Side-chain swaps in a nanobody modelled against an RF-1 domain-containing protein

Target, an RF-1 domain-containing protein from Lentisphaerota (possibly a single domain of it): MENRDDFLKLDDSALSACCELEFFKGSGNGGQKRNKTSSAVRVHLKAFDLSASDCTERSQHRNRANALAKLRHSLALTVRETPAEPPERMECALNHPSYPLFLAHLLDVAAEQGWELKPAAARLGVTPTALVKLFARDPALWTHVNAARTAAGLPALRRP

Starting nanobody: QVQLVESGGGLVQAGASLRLSCAASGSIDDINIFIMGWYRQAPGKQRELVAAIIIGDGSTNYADSVKGRFTISRDRAKNMVYLQMNSLKPEDTAVYYCNFHYLEFYQAFDSWGQGTQVTVSS

Predicted complex (target, then binder):
């Protein structure tokens, strides 16, 4: 079946086609409900049983794009693949389209090394300090790494 | 938010078995659970990891003191996690808590159950 990376490489249209979509009215915003338009979007990727939603925009199209971005981030954080393949480059901006793939591969290496900082940094070709900084810039990544370390019986990392 | 309820604790003799259950409920539509775990706390001691499942790869981790005796498992369809505890010892006496780590949007959270008492008499 298709693996994590296959889904992370799809554009929005193709990824959307792999999801069940639900359209609904967003809660709490605006006074009167506008006509029967449901602008909020939930996407569900059955292959990994992952969901995301967004209702922050007036446009259903933009809310779908936002929900898909959240879905890619969750997929990268939560699904590990083996054997780990390090990212080709140890830099990727948080807003770059390749960030979910970078994140997924970064975490595959971390998991393969038992969430231990020094072995993971060595395998990635960076210093332990640089790796901690990479983890810290994405709050969900930081919390995820520390939850995984705690589940492995290791002390939590301290913020740089 | 995810709500957790433990059950299955009790008083047993050394050598016996117990099965703890943890049910997840509440608002789970936008929740992506990625770690499920059992922790325990004996009187006067720090809470310690007993067992955890990392959902994404299915790997499991156990405290050394319970390896070979305890088994963690889950039922995805029922939003349940279990701890099968065999060959119980008095040292296993503690309050047992289940814990889920999950993503909601771009944030990671955890939830804890209320705890269930396990008492093992000699």
């Amino acid at each position: 079946m298709e693996n994590r990376d296959d889904f992370l490489k799809l554009d929005d249209s193709a990824l959307s086609a792999c999801c069940e979509l639900e359209f609904f009215k967003g809660s709490g915003n605006g006074g009167q409900k506008r006509n029967k338009t449901s602008s909020a979007v939930r996407v569900h990727l059955k292959a990994f049983d992952l969901s995301a939603s967004d209702c922050t925009e007036r446009s259903q199209h933009r809310n779908r794009a936002n929900a898909l971005a959240k879905l890619r981030h969750s997929l990268a954080l939560t699904v590990r693949e083996t054997p780990a393949e390090p990212p080709e480059r140890m830099e990727c901006a948080l807003n770059h389209p390749s960030y979910p793939l970078f994140l997924a591969h970064l975490l595959d290496v971390a998991a393969e090394q038992g969430w231990e900082l020094k072995p993971a940094a060595a395998r990635l070709g960076v210093t332990p300090t640089a790796l901690v900084k990479l983890f810290a810039r994405d709050p969900a990544l930081w919390t995820h790494v520390n939850a995984a370390r705690t589940a492995a019986g290791l002390p939590a990392l301290r913020r740089p | 938010q995810v709500q957790l309820v433990e059950s299955g604790g009790g008083l047993v003799q050394a050598g016996a078995s117990l099965r703890l259950s943890c049910a997840a409920s509440g608002s789970i539509d936008d929740i992506n659970i990625f770690i499920m775990g059992w922790y325990r706390q004996a009187p006067g001691k720090q809470r310690e990891l007993v067992a955890a499942i990392i959902i994404g790869d299915g790997s499991t981790n156990y405290a050394d003191s319970v390896k070979g005796r305890f088994t963690i498992s889950r039922d995805r369809a029922k939003n349940m996690v279990y701890l099968q505890m065999n060959s119980l010892k008095p040292e296993d006496t503690a309050v047992y808590y289940c814990n889920f780590h999950y993503l909601e949007f771009y944030q990671a959270f955890d939830s804890w159950g209320q705890g269930t008492q396990v008492t093992v008499s000699s």

The site is largely helical. The nanobody's CDR1 reaches from target strand residues Arg42 and Ser53, across Ser74 and Thr78, to the alanine-rich helix bearing His144, Ala147, Ala148 and Ala151. CDR3 lies along the helices, CDR2 extends to the target loop at Arg80, and framework residues add contacts. Both chains are numbered sequentially, without an antibody numbering scheme.

All structures and binding outcomes here are computational estimates, and none has been measured. Each design alters the nanobody and is compared with the incumbent, the best design up to that point.

Design 1 makes the swap Asp57→Asn in CDR2, where the aspartate rests against target Arg80. This is predicted to weaken binding. The model cannot place the variant reliably. Since the two side chains are similar in shape, the negative charge beside the arginine probably matters.

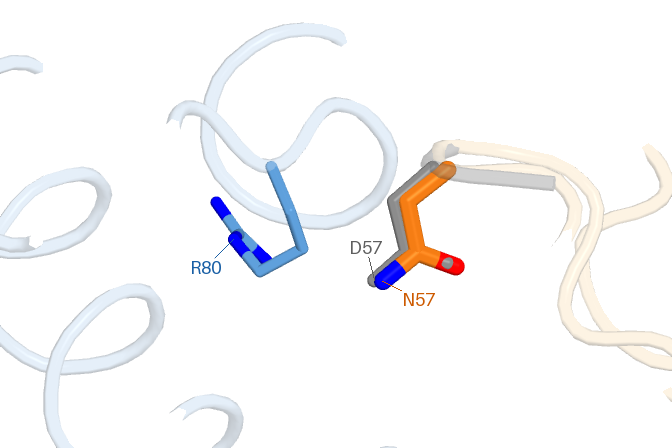
Asp57→Asn beside target Arg80, with the old side chain in gray, the new one in orange and target residues in blue. These views use one predicted model apiece and draw its polar contacts as dashes; a bond that most other predictions lack is treated as absent in the text.

Design 2, Asp57→Tyr, puts an aromatic ring in place of the same neighbor of target Arg80. The result is a predicted loss. The pose is again uncertain, and the failure of both uncharged replacements suggests a preference for an acid.

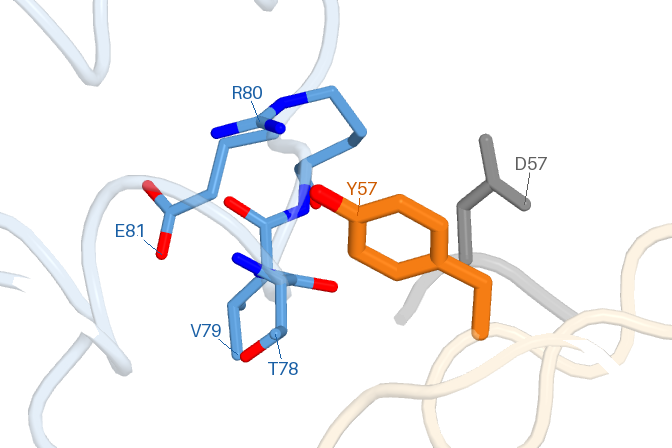
Asp57→Tyr, laid onto the incumbent's pose, with target Thr78, Val79, Arg80 and Glu81.

In design 3, Leu103→Phe enlarges a CDR3 residue that lies against target Ser74 and Leu77. By the model, this variant is less likely to bind. No dependable pose emerges, and the rigid ring may fit the helix surface less well than leucine.

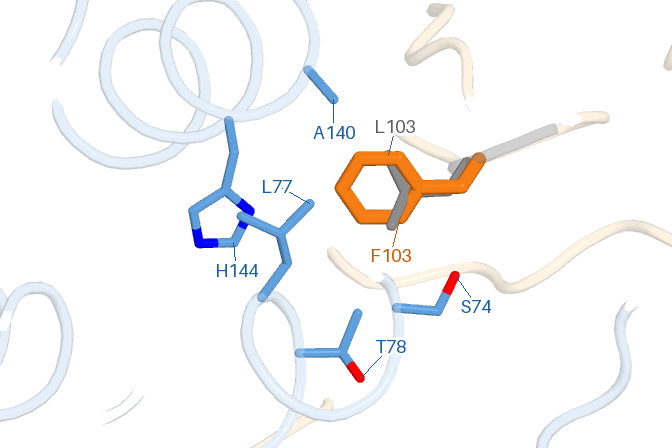
Leu103→Phe with target Ser74, Leu77, Thr78, Ala140 and His144.

Design 4 combines Phe34→Leu/Gly56→Val. The CDR1 phenylalanine contacts target Thr78 and His144, while the CDR2 glycine only grazes target Thr78, Val79 and Arg80. The pair is predicted to be deleterious. The binding mode is unresolved, and neither swap can be blamed individually.

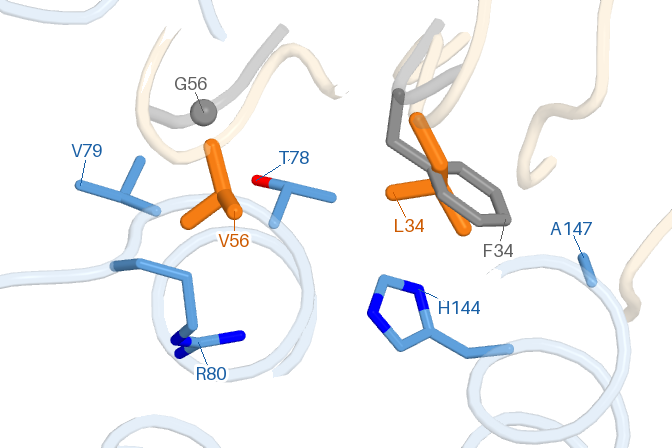
Phe34→Leu/Gly56→Val, laid onto the incumbent's pose, with target Thr78, Val79, Arg80, His144 and Ala147.

Design 5, Ile54→Val, shortens a CDR2 residue that just reaches target Trp115. The swap is predicted to be neutral, and the incumbent stays. Valine makes no consistent target contact, so the isoleucine probably contributes little.

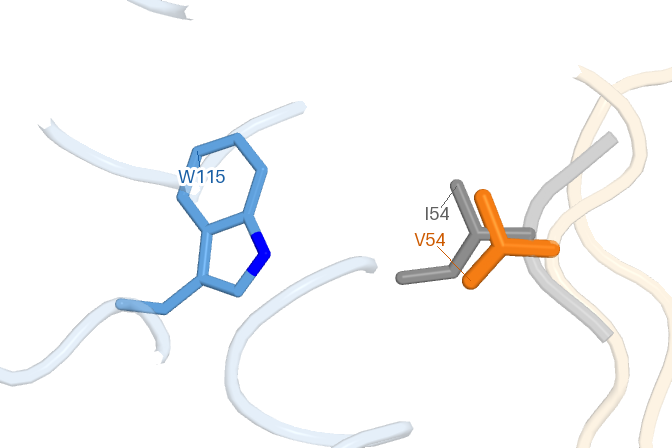
Ile54→Val near target Trp115.

Design 6 pairs Asp29→Ser/Gly56→Ala. The CDR1 aspartate has only glancing contact with target Arg42 and Ser51, as the glycine does with the Arg80 loop. Together the swaps are predicted to weaken binding. The model settles on no clear pose, and their separate effects cannot be read from this design.

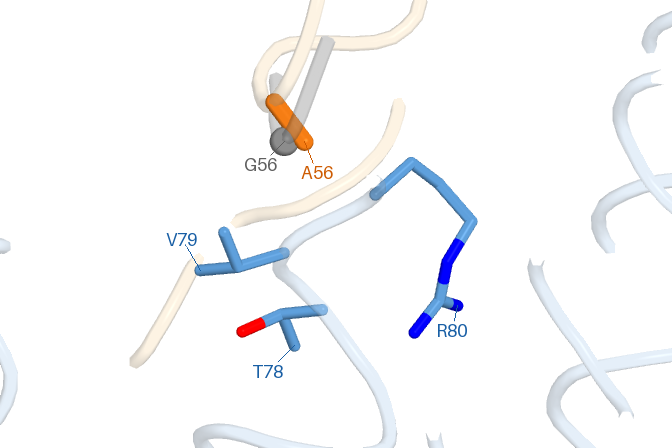
Gly56→Ala with target Thr78, Val79 and Arg80.

Design 7 makes the swap Ile54→Phe, replacing the isoleucine at the edge of target Trp115. It brings a large predicted gain and becomes the incumbent. The ring lies against target Ala148 and Ala151, whose small side chains probably leave a nonpolar surface that isoleucine and valine cannot cover. The gain comes despite the loss of a salt bridge between nanobody Arg76 and target Asp49.

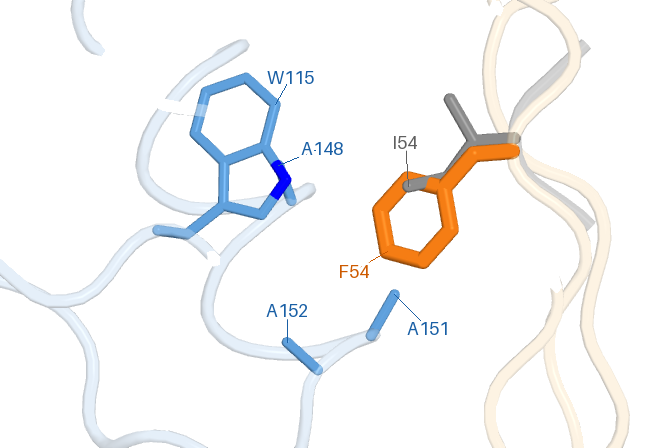
Ile54→Phe with target Trp115, Ala148, Ala151 and Ala152.

In design 8, Phe34→Gln replaces a ring that now contacts target Thr78, His144 and Ala147. This is predicted to strengthen binding, and the swap is carried forward with Phe54. Glutamine stays close to target Thr78 and His144 and hydrogen-bonds to both, so its amide probably satisfies polar groups that the ring merely covered. Elsewhere, nanobody His101 gains contact with target Thr143, and nanobody Ile35 loses target Ala151.

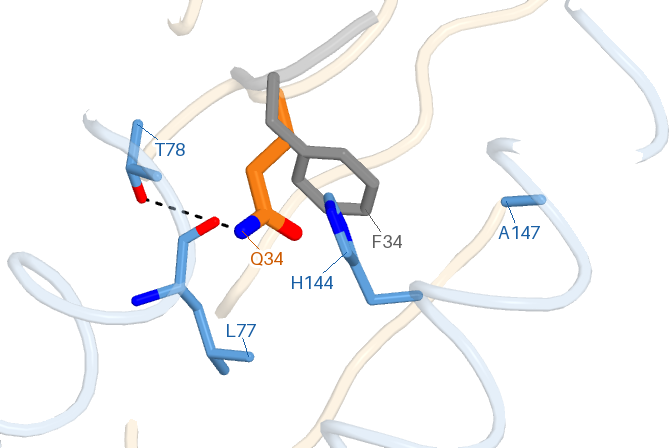
Phe34→Gln with target Leu77, Thr78, His144 and Ala147.

Design 9 introduces Gly56→Ala alone. In the current incumbent, the glycine forms a backbone-to-backbone hydrogen bond with target Arg80. The swap is predicted to be strongly deleterious. Alanine touches Arg80 but loses that bond. Hydrogen bonds from nanobody Asp30, Asn32 and Gln34 to target Ser53, Ser51 and His144, respectively, also disappear, and new contacts by nanobody Ile35 and His101 evidently do not compensate. Even a methyl group seems to disturb the close approach of the backbones.

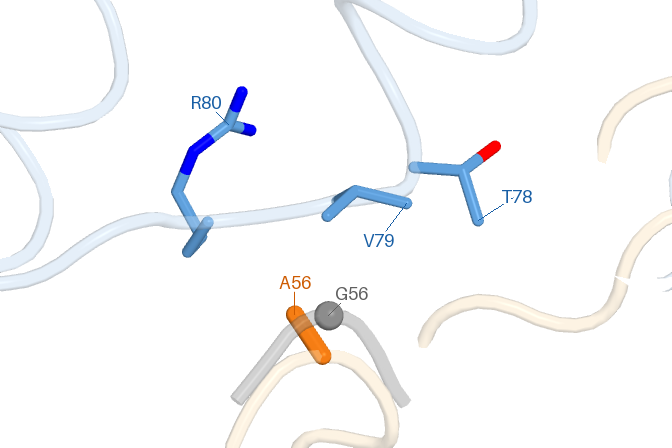
Gly56→Ala beside target Thr78, Val79 and Arg80.

Design 10, Ala108→Arg, lengthens a CDR3 residue that sits against target Thr143. The variant is much less likely to bind, by the model. Arginine keeps that contact, and nanobody Asp30 and Ile35 even gain some, so the contacts do not explain the result. Positive charge may be unwelcome here.

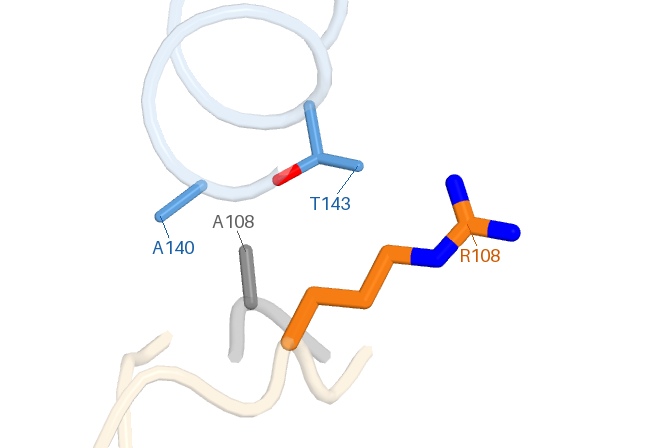
Ala108→Arg with target Ala140 and Thr143.

Design 11, Gly56→Asp, places an acid at the position whose backbone bonds to target Arg80. A large predicted loss follows. No reliable pose is found. As with alanine, the need for a bare backbone appears to dominate, outweighing any attraction to the arginine.

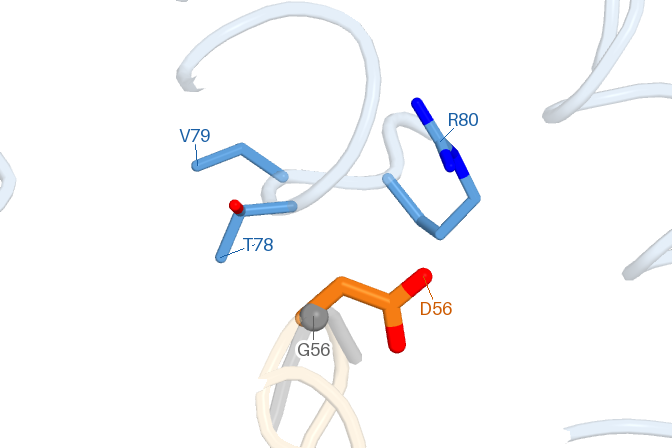
Gly56→Asp, laid onto the incumbent's pose, with target Thr78, Val79 and Arg80.

In design 12, Asp30→Phe removes a CDR1 acid that forms a salt bridge with target Arg42 and a hydrogen bond with target Ser53. Predicted binding is essentially unchanged, and the swap is not kept. The ring rests against Arg42 instead. Either this makes up for the polar interactions or they contribute little.

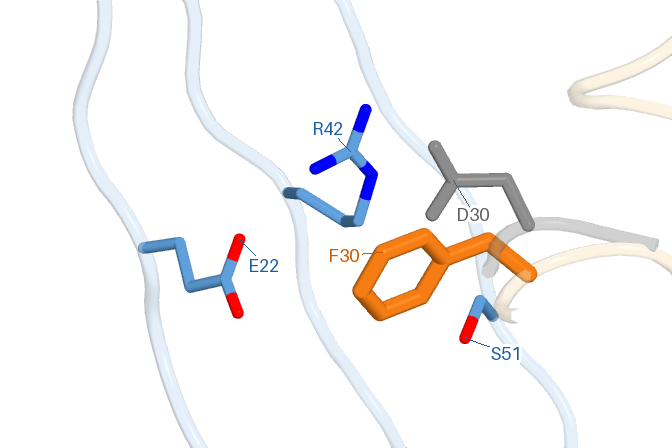
Asp30→Phe, with the incumbent laid onto the new pose, near target Glu22, Arg42 and Ser51.

Design 13 combines Gln34→Leu/Tyr106→Val. The glutamine hydrogen-bonds to target Thr78 and His144, and the CDR3 tyrosine lies against target Lys70 and His73. The pair is predicted to weaken binding greatly. The model gives no trustworthy pose. Leucine cannot make the amide's hydrogen bonds, a plausible cause, although the valine may also contribute.

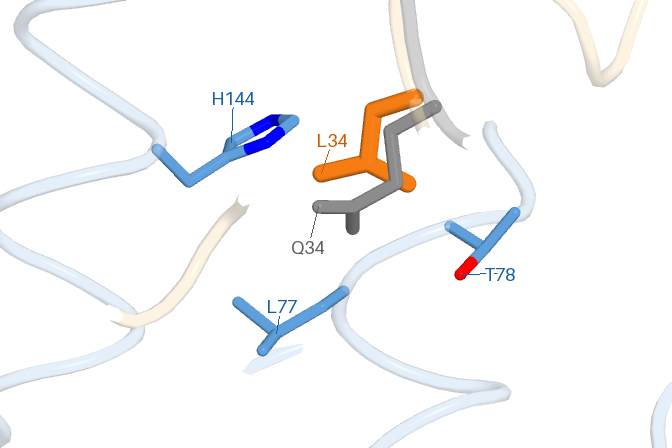
Gln34→Leu, laid onto the incumbent's pose, with target Leu77, Thr78 and His144.

Design 14, Phe54→His, changes the ring that in the incumbent contacts target Trp115, Ala148 and Ala151. The outcome is a large predicted loss. Histidine keeps Trp115 and Ala148 but not Ala151. Nanobody Gly56 loses its bond to target Arg80, while nanobody Leu49 picks up target Ala152. A smaller, more polar ring seems ill suited to this nonpolar patch.

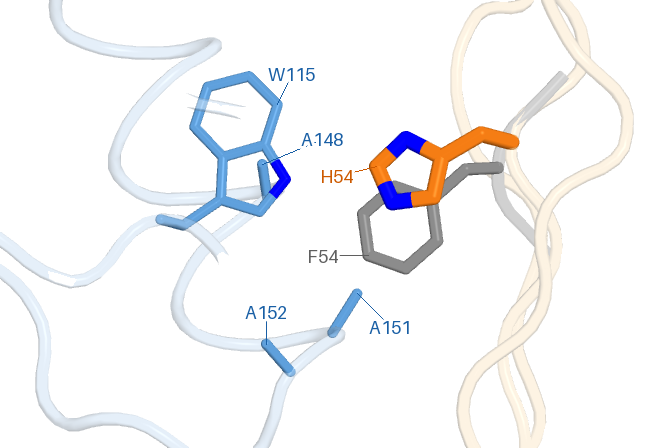
Phe54→His with target Trp115, Ala148, Ala151 and Ala152.

Design 15, Ile35→Val, trims a CDR1 side chain in contact with target Ala147 and Ala148. It is predicted to be strongly deleterious. Valine leaves both and only brushes target Ala151. Because alanines project so little, the nanobody probably has to supply the length needed to close the gap.

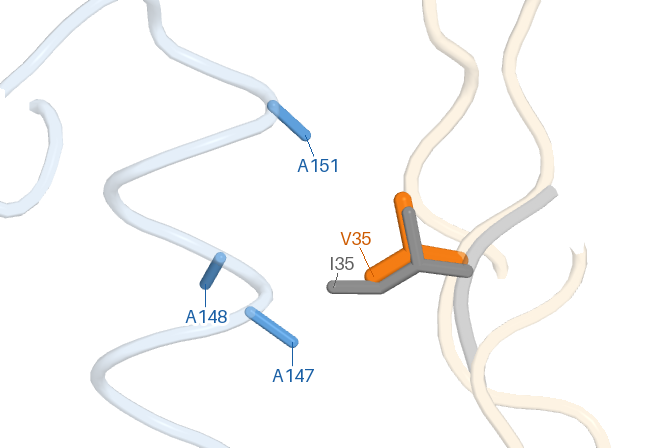
Ile35→Val with target Ala147, Ala148 and Ala151.

Design 16 combines Tyr106→Asp/Ala108→Gln, replacing the tyrosine against target Lys70 and His73 and the alanine against target Thr143. The pair is predicted to be beneficial and becomes the incumbent. Aspartate remains beside Lys70, where its charge may help. Glutamine contacts target Thr143 and His144 and hydrogen-bonds to the backbone at target Ala140 and His144, bonds that arginine did not make here.

Other contacts shift too. Nanobody Asn32 trades hydrogen bonds with target Ser51 and Ser74 for one to the Asp49 backbone, and nanobody Asp30 loses target Ser53. Nanobody Phe105 reaches target Arg42, and nanobody Ile35 regains target Ala151. The gain cannot be assigned to either swap alone.

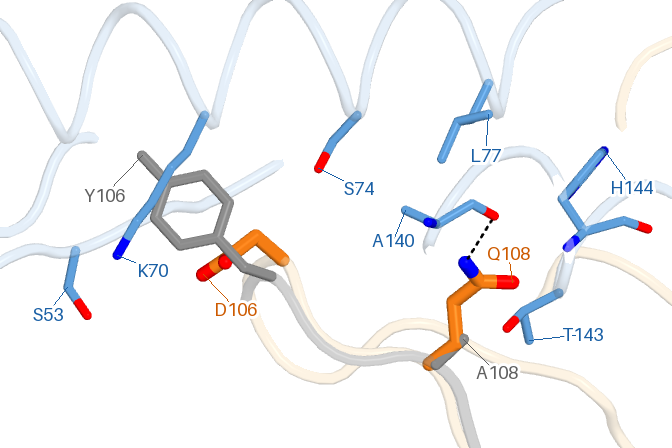
Tyr106→Asp/Ala108→Gln, with the previous incumbent laid onto the new pose, among target residues including Lys70, Ala140, Thr143 and His144.

The best design overall is design 16, carrying Phe34→Gln/Ile54→Phe/Tyr106→Asp/Ala108→Gln. Its interface is modelled with confidence, and it is predicted to bind much more strongly than the starting nanobody.

Final nanobody: QVQLVESGGGLVQAGASLRLSCAASGSIDDINIQIMGWYRQAPGKQRELVAAIFIGDGSTNYADSVKGRFTISRDRAKNMVYLQMNSLKPEDTAVYYCNFHYLEFDQQFDSWGQGTQVTVSS

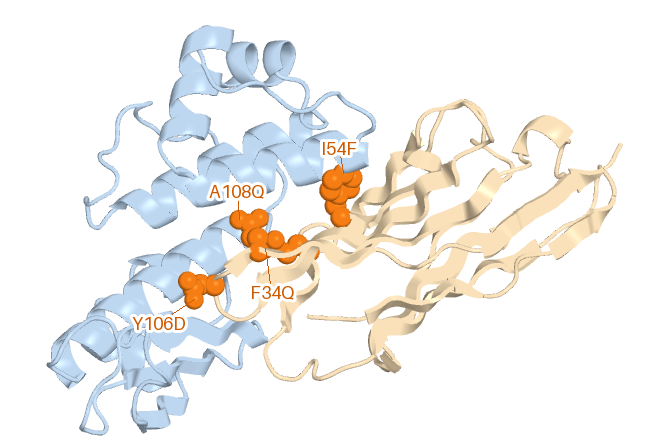
The final complex, with the target in pale blue, the nanobody in pale orange and side chains that differ from the start as orange spheres.

For this target, the predictions favor nonpolar side chains large enough to cover the alanine-rich helix and neighboring Trp115: phenylalanine at nanobody position 54 and isoleucine at 35. At target Thr78 and His144 they favor a hydrogen-bonding glutamine at position 34. The Arg80 loop is best met by glycine at 56 and aspartate at 57. In CDR3, Asp106 and Gln108 are favored as a pair, while position 30 in CDR1 accepts either an acid or an aromatic ring. The predictions argue against adding a side chain at 56, removing the charge at 57, shortening 35, or placing histidine at 54, phenylalanine at 103 or arginine at 108.